# A minibinder against an archaeal PEP-utilising enzyme mobile domain

The surface this binder covers is made of two short stretches of helix and the loops beside them. Methionine, isoleucine and leucine side chains give it a greasy middle, while threonine, glutamine, histidine and several charged residues lie around the edge. It belongs to an archaeal PEP-utilising enzyme mobile domain-containing protein, and a 94-residue minibinder meets it mainly with helices 1 and 4. Every structure and binding effect described here is a computer prediction, with nothing measured in the lab.

Target sequence: MKANKIIQSGMCVCPGTARGFIRFFRQNERYGKEDIVVMESWLTQQVMAAKGAGALLSKTGGLTSHASIIARELQIPAIVSVDIQSLEKSQEVIVEAEEEQITIL

Starting binder sequence: SEEERREVERRSPIALRILAFYVEDLIEMSGDEEIKEEYRREYEELREFLERELPKAKTKRELRRVLEEMGERFAGGLVGKPLAEQMIRVFFDN

In silico complex, binder last:
Amino acid sequence: MKANKIIQSGMCVCPGTARGFIRFFRQNERYGKEDIVVMESWLTQQVMAAKGAGALLSKTGGLTSHASIIARELQIPAIVSVDIQSLEKSQEVIVEAEEEQITIL
Amino acid sequence: SEEERREVERRSPIALRILAFYVEDLIEMSGDEEIKEEYRREYEELREFLERELPKAKTKRELRRVLEEMGERFAGGLVGKPLAEQMIRVFFDN
Repeated sequence: MKANKIIQSGMCVCPGTARGFIRFFRQNERYGKEDIVVMESWLTQQVMAAKGAGALLSKTGGLTSHASIIARELQIPAIVSVDIQSLEKSQEVIVEAEEEQITIL
Repeated sequence: SEEERREVERRSPIALRILAFYVEDLIEMSGDEEIKEEYRREYEELREFLERELPKAKTKRELRRVLEEMGERFAGGLVGKPLAEQMIRVFFDN
């Protein structure tokens, strides 16, 4: 029996479930529903640039920050203050934002 | 259509919130009081423009045109053009 690695971390900013592949945020890229975008900074401009992603995972941020409000307004599933150390590019994951859980497949 | 009108009406308050938060982030990151005042001054002008023009837009095309006018009218400033371009991407790109 194989067990998936589970990361229980962060605070849910906007609920939602997404399955996709880890990508680290870059300013001039476009994202789709298959992308789980990891951010080191939690800024309004970055959330805007990542619209289209399946979910956002941020190393920093809080529930009442400007970026969190915009993520909710744009309805982008998101978890902030996530321990991102074990996340690597191209890993397939399931993000369950309300559970504050990332499952690495 | 009524669905299109509802979607356009939903986007208007989001646009105003984005403007406020985008500018507040810029002000907070600035270390220069003169530049902060330029951001505040441009924010007030942008807010007045959007508050006046957004309610007139009833279709996606009209909403896009308001944002394009924002970028054109405020092309000489620090905020209006780059923010208009980002808003258009947020609301109208796939």

Each design applies one or more substitutions to the best design so far and is compared with it. Substitutions are always in the binder, and they carry forward only when the design comes out ahead.

## Helix 1 and the positions around it

The first design, R17P, comes out behind the starting binder in the prediction. The binder's Arg17 forms a salt bridge with the target's Glu73, whereas proline finds no lasting partner. The binder's Ile14 also loses touch with Glu73, and a new hydrogen bond from its Gln86 to the backbone of the target's Gln45 is not enough to compensate. Proline removes the charge and lacks the backbone NH that a helix relies on, so either effect could be responsible.

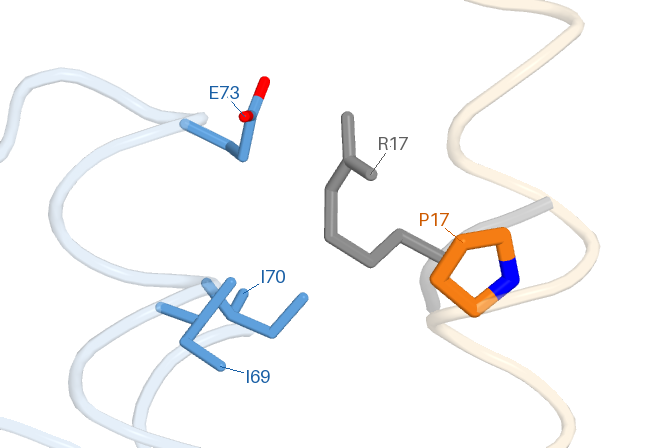
R17P near the target's Ile69, Ile70 and Glu73, with the old side chain in gray, the new one in orange and target residues in blue. Throughout, dashed lines are the polar contacts of just the one model drawn; the text counts only contacts that most of the models share.

K58R leaves the prediction about level. Position 58 lies in a binder loop, where neither lysine nor arginine keeps up any contact with the target. Trading one positive side chain for another away from the interface gives the target little to respond to, and Lys58 stays.

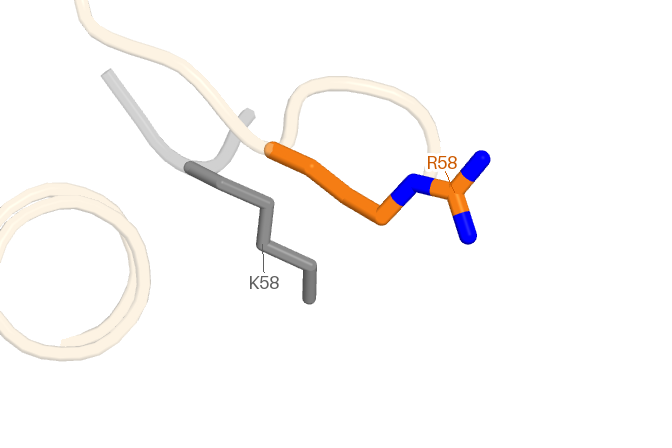
K58R, with no target residue near enough to be drawn.

R17H/M87W comes out far behind. Beforehand, the binder's Arg17 pairs with the target's Glu73, and Met87 on helix 4 just grazes the target's Met48. Afterwards, the binder cannot be placed on the target with any confidence, so there are no new contacts to read. Histidine is shorter than arginine and mostly uncharged, and tryptophan may be too bulky for position 87, but the two effects cannot be separated.

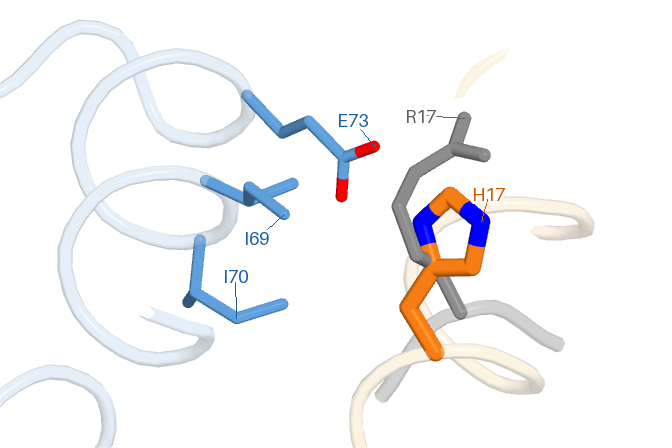
The R17H substitution, shown with the target's Ile69, Ile70 and Glu73.

With F21K, the prediction falls far behind. The binder's Phe21 lays its ring against the target's His66, Ile69 and Ile70, and the lysine version has no reliable docked position. A broad, nonpolar ring suits a pair of isoleucines, while lysine offers a thin chain and a charge that is costly to bury. That a single substitution does this much suggests Phe21 is an anchor.

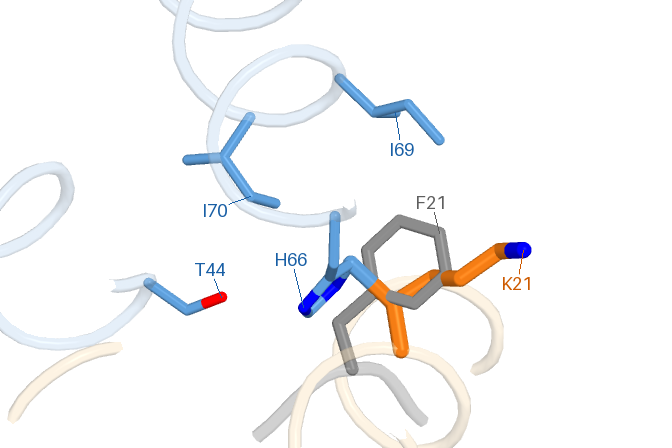
F21K among the target's Thr44, His66, Ile69 and Ile70.

## The patch around the target's Met48

E9R/Q86L comes out ahead in the prediction and becomes the best design so far. Binder position 9 has no persistent contact with the target as either glutamate or arginine. On helix 4, Gln86 only brushes the target's Gln45 and Met48, whereas Leu86 settles against Gln45 and Ala49. The binder's Arg89 also gains a hydrogen bond to the backbone of Ala49, while its Ile14 loses its hold on Glu73. Better nonpolar packing by leucine is the likelier explanation, although this design alone cannot exclude a role for the charge reversal at position 9.

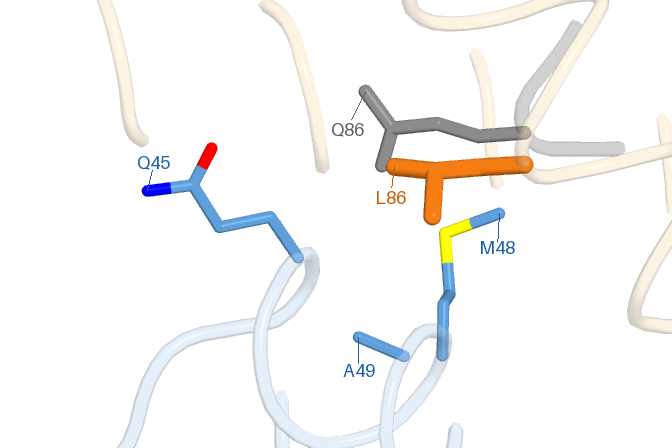
The Q86L substitution beside the target's Gln45, Met48 and Ala49.

I18M/E24L lands far behind the best design so far. The binder's Ile18 rests on the target's Met48, and its Glu24 both leans on the target's His66 and hydrogen-bonds to it. With the two replaced, no trustworthy complex emerges. Leucine cannot make glutamate's hydrogen bond, but this result does not say which substitution is at fault.

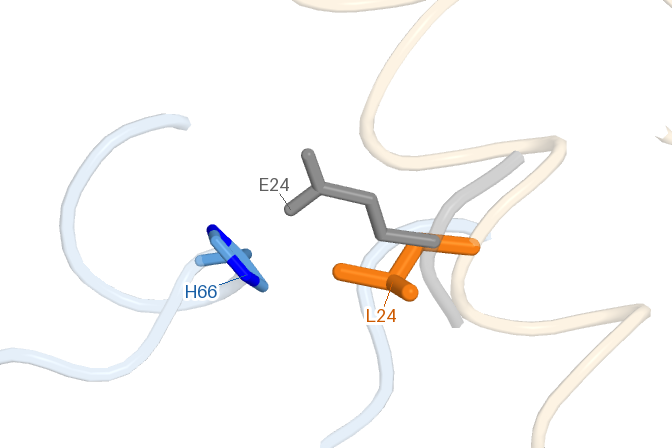
The E24L substitution next to the target's His66.

On its own, I18M comes out ahead, and it is carried forward alongside E9R/Q86L. Where isoleucine touches the target's Met48, methionine touches both Met48 and Leu74. Its longer, unbranched side chain probably reaches farther across the greasy patch. The result also points to E24L, alone or in this combination, as the source of the previous design's trouble.

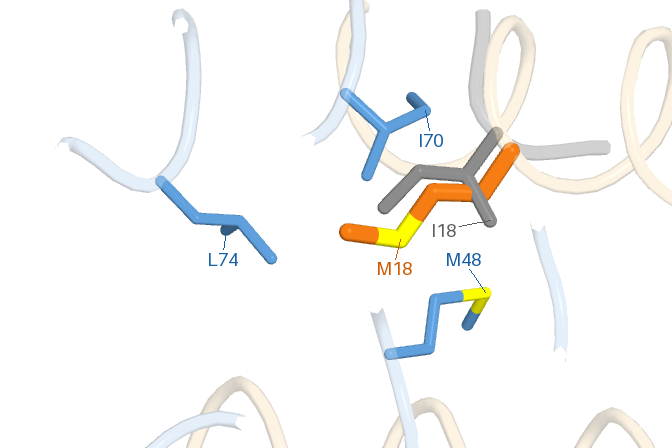
I18M with the target's Met48, Ile70 and Leu74.

## Along the target's Thr44, Gln45 and His66

The prediction puts F21V/D25N far behind. In the best design so far, the binder's Phe21 spans the target's Thr44, His66, Ile69 and Ile70. One helical turn along, the binder's Asp25 hydrogen-bonds to His66 and to both the side chain and backbone of Thr44. The altered binder has no dependable placement. Valine covers much less surface than phenylalanine and asparagine lacks aspartate's charge, so both are plausible causes.

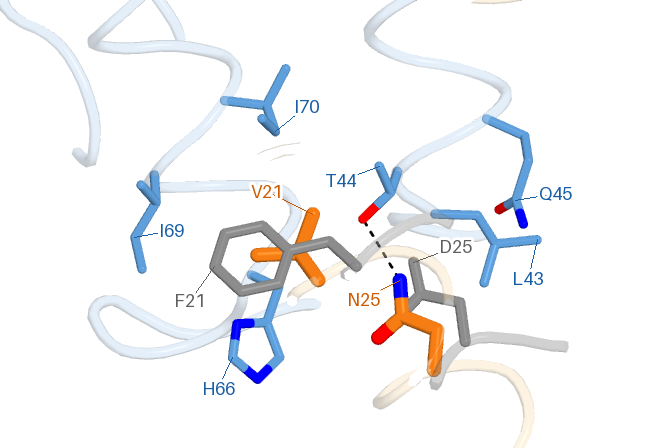
F21V/D25N facing the target's Leu43, Thr44, Gln45, His66, Ile69 and Ile70.

L86Q, which restores the starting residue, comes out behind. The binder's Leu86 now sits snugly against the target's Gln45, Met48 and Ala49, while glutamine only skims these and Gln27. The binder's Arg89 loses its hydrogen bonds to the backbone of the target's Glu29 and Ala49, and Asp25 loses its bond to His66. Because Arg9 is still present, this design isolates the value of Leu86, whose nonpolar side chain seems to seat helix 4 more firmly.

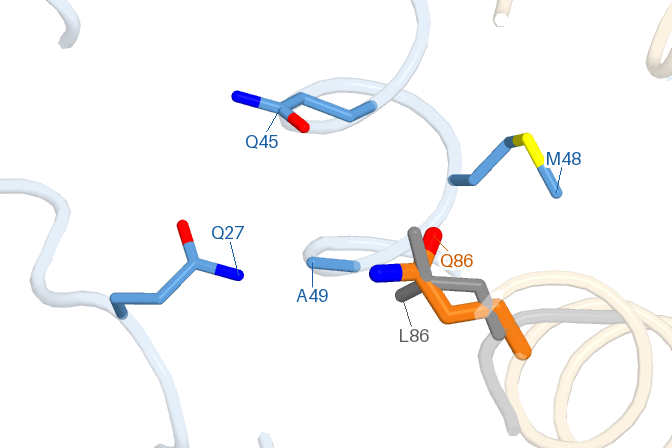
L86Q near the target's Gln27, Gln45, Met48 and Ala49.

D25N by itself finishes far behind in the prediction. Asparagine keeps the hydrogen bond to the backbone of the target's Thr44 but gives up those to the side chains of Thr44 and His66. Elsewhere, the binder's Glu24 slips off His66 and its Leu83 comes away from Met48. The two side chains are nearly the same shape, so the difference is probably chemical: aspartate is charged and accepts hydrogen bonds through both oxygens, whereas asparagine replaces one of them with a donor.

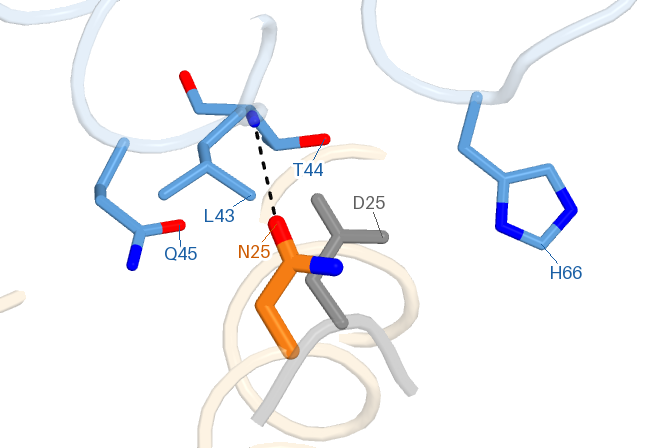
D25N alongside the target's Leu43, Thr44, Gln45 and His66.

F21I/Y22H also comes out far behind. It replaces the binder's Phe21, which covers the target's surface around His66 and Ile70, and its Tyr22, which lies against the target's Gln45. The resulting arrangement is too uncertain to assign contacts. Isoleucine is nonpolar but has no flat ring, and histidine is smaller than tyrosine. Lost surface coverage is a reasonable guess, though it cannot be pinned on either position.

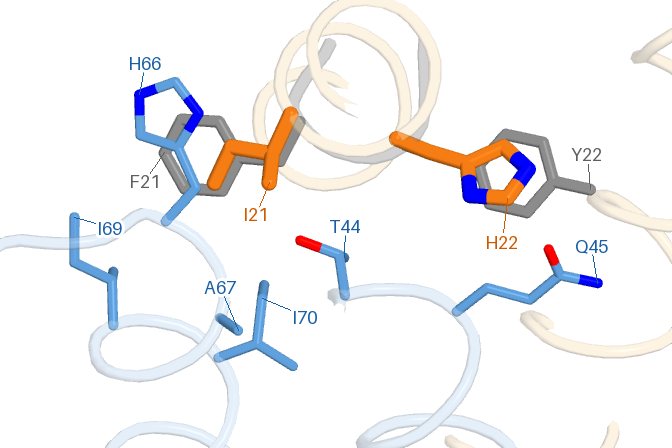
F21I/Y22H with the target's Thr44, Gln45, His66, Ala67, Ile69 and Ile70.

L86K trails the best design so far in the prediction. Lysine still lies along the target's Gln45 but lacks leucine's close fit with Met48 and Ala49, and the binder's Arg89 again loses its hydrogen bond to the Ala49 backbone. Glutamine and lysine both end in polar groups, and both fall short here, which suggests that this spot prefers a fully nonpolar side chain.

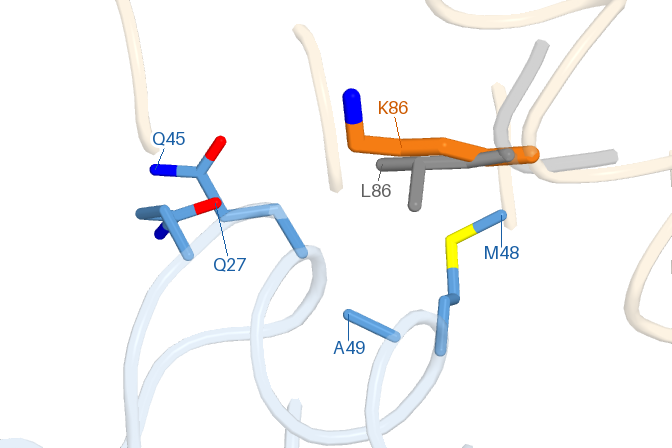
L86K beside the target's Gln27, Gln45, Met48 and Ala49.

## The end of helix 4 and the helix 1 face

E24I/V90N comes out roughly even and is not carried forward. The binder's Ile24 still touches the target's His66, without glutamate's hydrogen bond. Asn90 keeps valine's contacts with the target's Met48, Lys51 and Leu74, including the backbone hydrogen bond to Lys51, and adds a bond to the backbone of Met48. Against that, the binder's Asp25 loses its bond to His66, Leu86 leaves Gln45, and Arg89 lets go of the Glu29 backbone.

Gains and losses may be cancelling. Still, the hydrogen bond from position 24 looks dispensable, and the contacts do not explain why isoleucine is tolerated here when the design with leucine fares so badly.

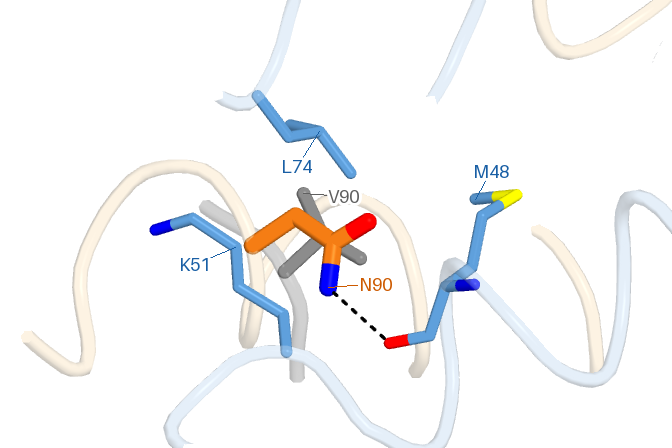
The V90N substitution among the target's Met48, Lys51 and Leu74.

V90W drops far behind in the prediction. Tryptophan retains valine's contacts with the target's Met48, Lys51 and Leu74 and even reaches Ile76, while the binder's Arg89 stops resting against the target's Arg30. These changes do not account for so large a setback. One possibility is that the big ring is awkward to accommodate in a space that takes valine or asparagine. Touching more of the target need not mean fitting it better.

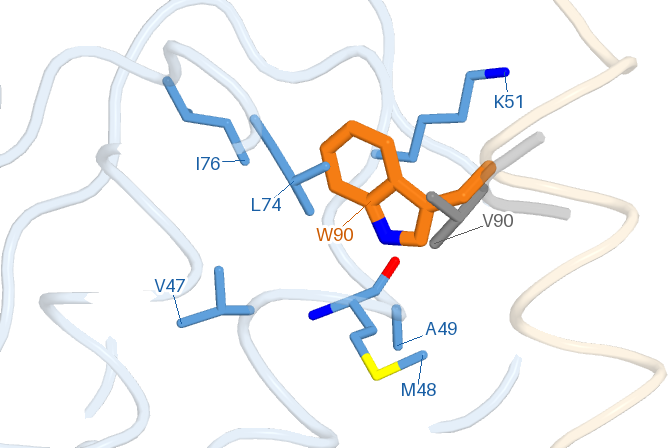
V90W with the target's Val47, Met48, Ala49, Lys51, Leu74 and Ile76.

F21M/D25T comes out far behind. The binder gives up both the Phe21 ring and the Asp25 carboxylate, which share the target's Thr44 and His66, and no convincing bound arrangement remains. Methionine is greasy but flexible, and threonine can hydrogen-bond but is uncharged. Since changing Asp25 alone can be very costly, this design says little about methionine at position 21 by itself.

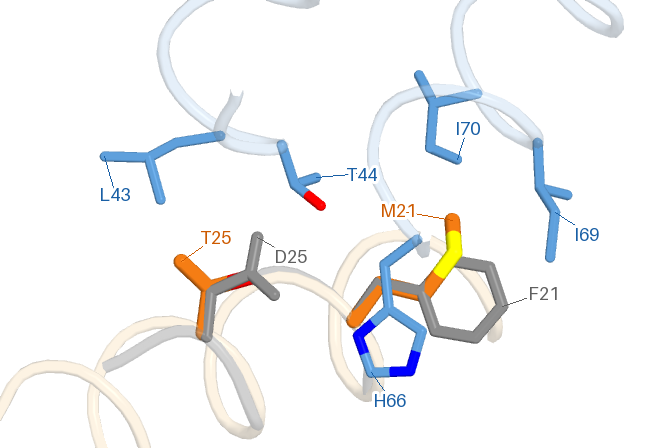
F21M/D25T laid onto the earlier design's pose, with the target's Leu43, Thr44, His66, Ile69 and Ile70.

For E24T/D93Q, the prediction is essentially a tie, and neither substitution is kept. The binder's Thr24 touches the target's His66 without hydrogen-bonding to it, and Asp25 loses its own bond to that histidine. In the binder's tail, Gln93 replaces aspartate's salt bridge to the target's Arg30 with a hydrogen bond. Both positions appear to have some latitude. Because Asp25 can lose His66 at little apparent cost, the setback with D25N may owe more to the lost bond with the Thr44 side chain.

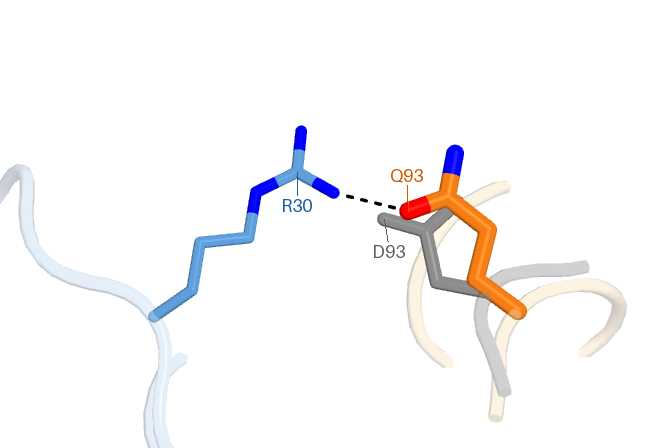
The D93Q substitution next to the target's Arg30.

I14V/F21R ends up far behind. The binder's Ile14 has only a glancing contact with the target's Glu73, while Phe21 lies across Thr44, His66, Ile69 and Ile70. The modelled complex is too unreliable to show what valine and arginine do instead. Arginine is the stronger suspect because, like lysine, it brings a charge to a largely nonpolar site, although a contribution from I14V cannot be excluded.

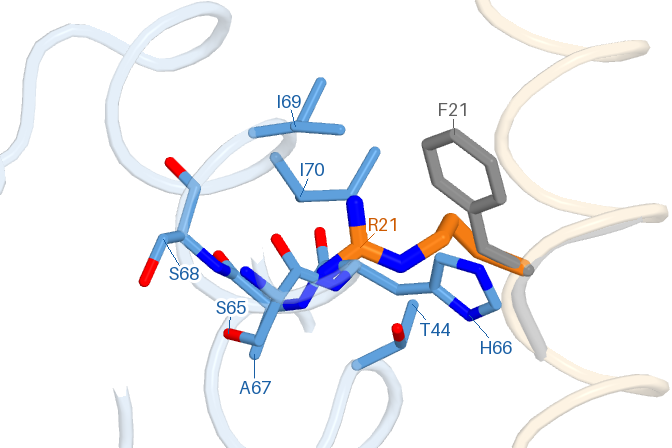
The F21R substitution laid onto the earlier design's pose, with the target's Thr44 and the stretch from Ser65 to Ile70.

D93W comes out neither ahead nor behind, so Asp93 remains. The salt bridge to the target's Arg30 gives way to tryptophan lying against that arginine, a common pairing for an aromatic ring. The binder's Arg89 also loses its contact with Arg30, which removes a close approach between two positive charges. These effects may balance, or this edge of the interface may simply matter little.

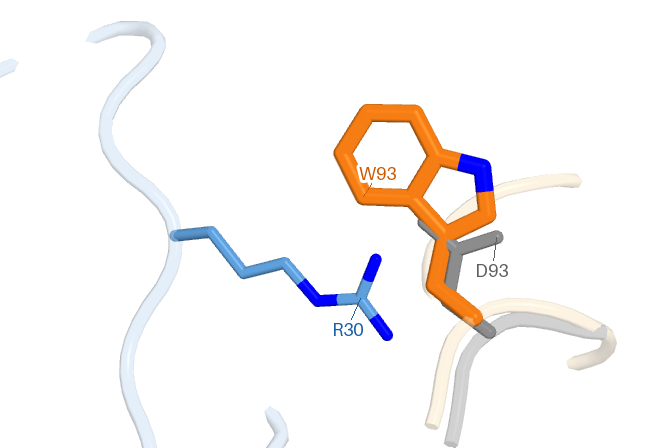
D93W beside the target's Arg30.

M18I/V90L comes out far behind in the prediction. Back as isoleucine, binder position 18 keeps the target's Met48 but no longer reaches Leu74. Leu90 keeps Lys51, Leu74 and the backbone hydrogen bond, but loses valine's contact with Met48. Undoing I18M is expected to cost something, and the size of the drop suggests that leucine adds to it, although V90L is never tried alone.

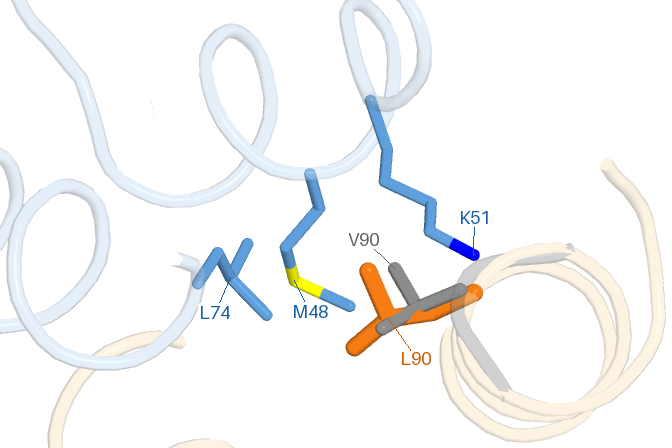
The V90L substitution with the target's Met48, Lys51 and Leu74.

## The interface as a whole

The best design overall is E9R/I18M/Q86L. It comes out far ahead of the starting binder in the prediction, and its interface is modelled with confidence.

Final binder sequence: SEEERREVRRRSPIALRMLAFYVEDLIEMSGDEEIKEEYRREYEELREFLERELPKAKTKRELRRVLEEMGERFAGGLVGKPLAELMIRVFFDN

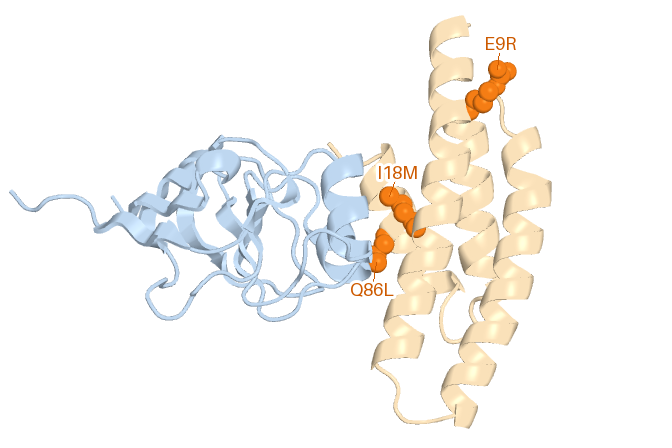
The whole final complex, with the target in pale blue, the binder in pale orange and the side chains that differ from the start as orange spheres.

The predictions favor a binder anchored by Phe21 and Asp25 on helix 1. Position 21 appears to need a broad aromatic ring over the target's His66, Ile69 and Ile70: every design without it falls far behind, though only lysine is tried alone. Position 25 calls for a carboxylate directed at the target's Thr44, where even asparagine is a poor stand-in. Arg17 is worth keeping opposite the target's Glu73.

Around the target's Met48, the predictions favor nonpolar side chains of the right reach. The binder's Met18 extends to Leu74, and its Leu86 covers Gln45, Met48 and Ala49. Position 90 seems best kept small, with valine retained and asparagine tolerated in combination. Positions 24 and 93 allow some variety, position 58 is indifferent between lysine and arginine, and Arg9 has no demonstrated benefit of its own.

The choices to avoid, as predicted, are proline at 17, a positive charge at 21, loss of the charge at 25, glutamine or lysine at 86 and tryptophan at 90. Leucine at 24 or 90 also deserves caution.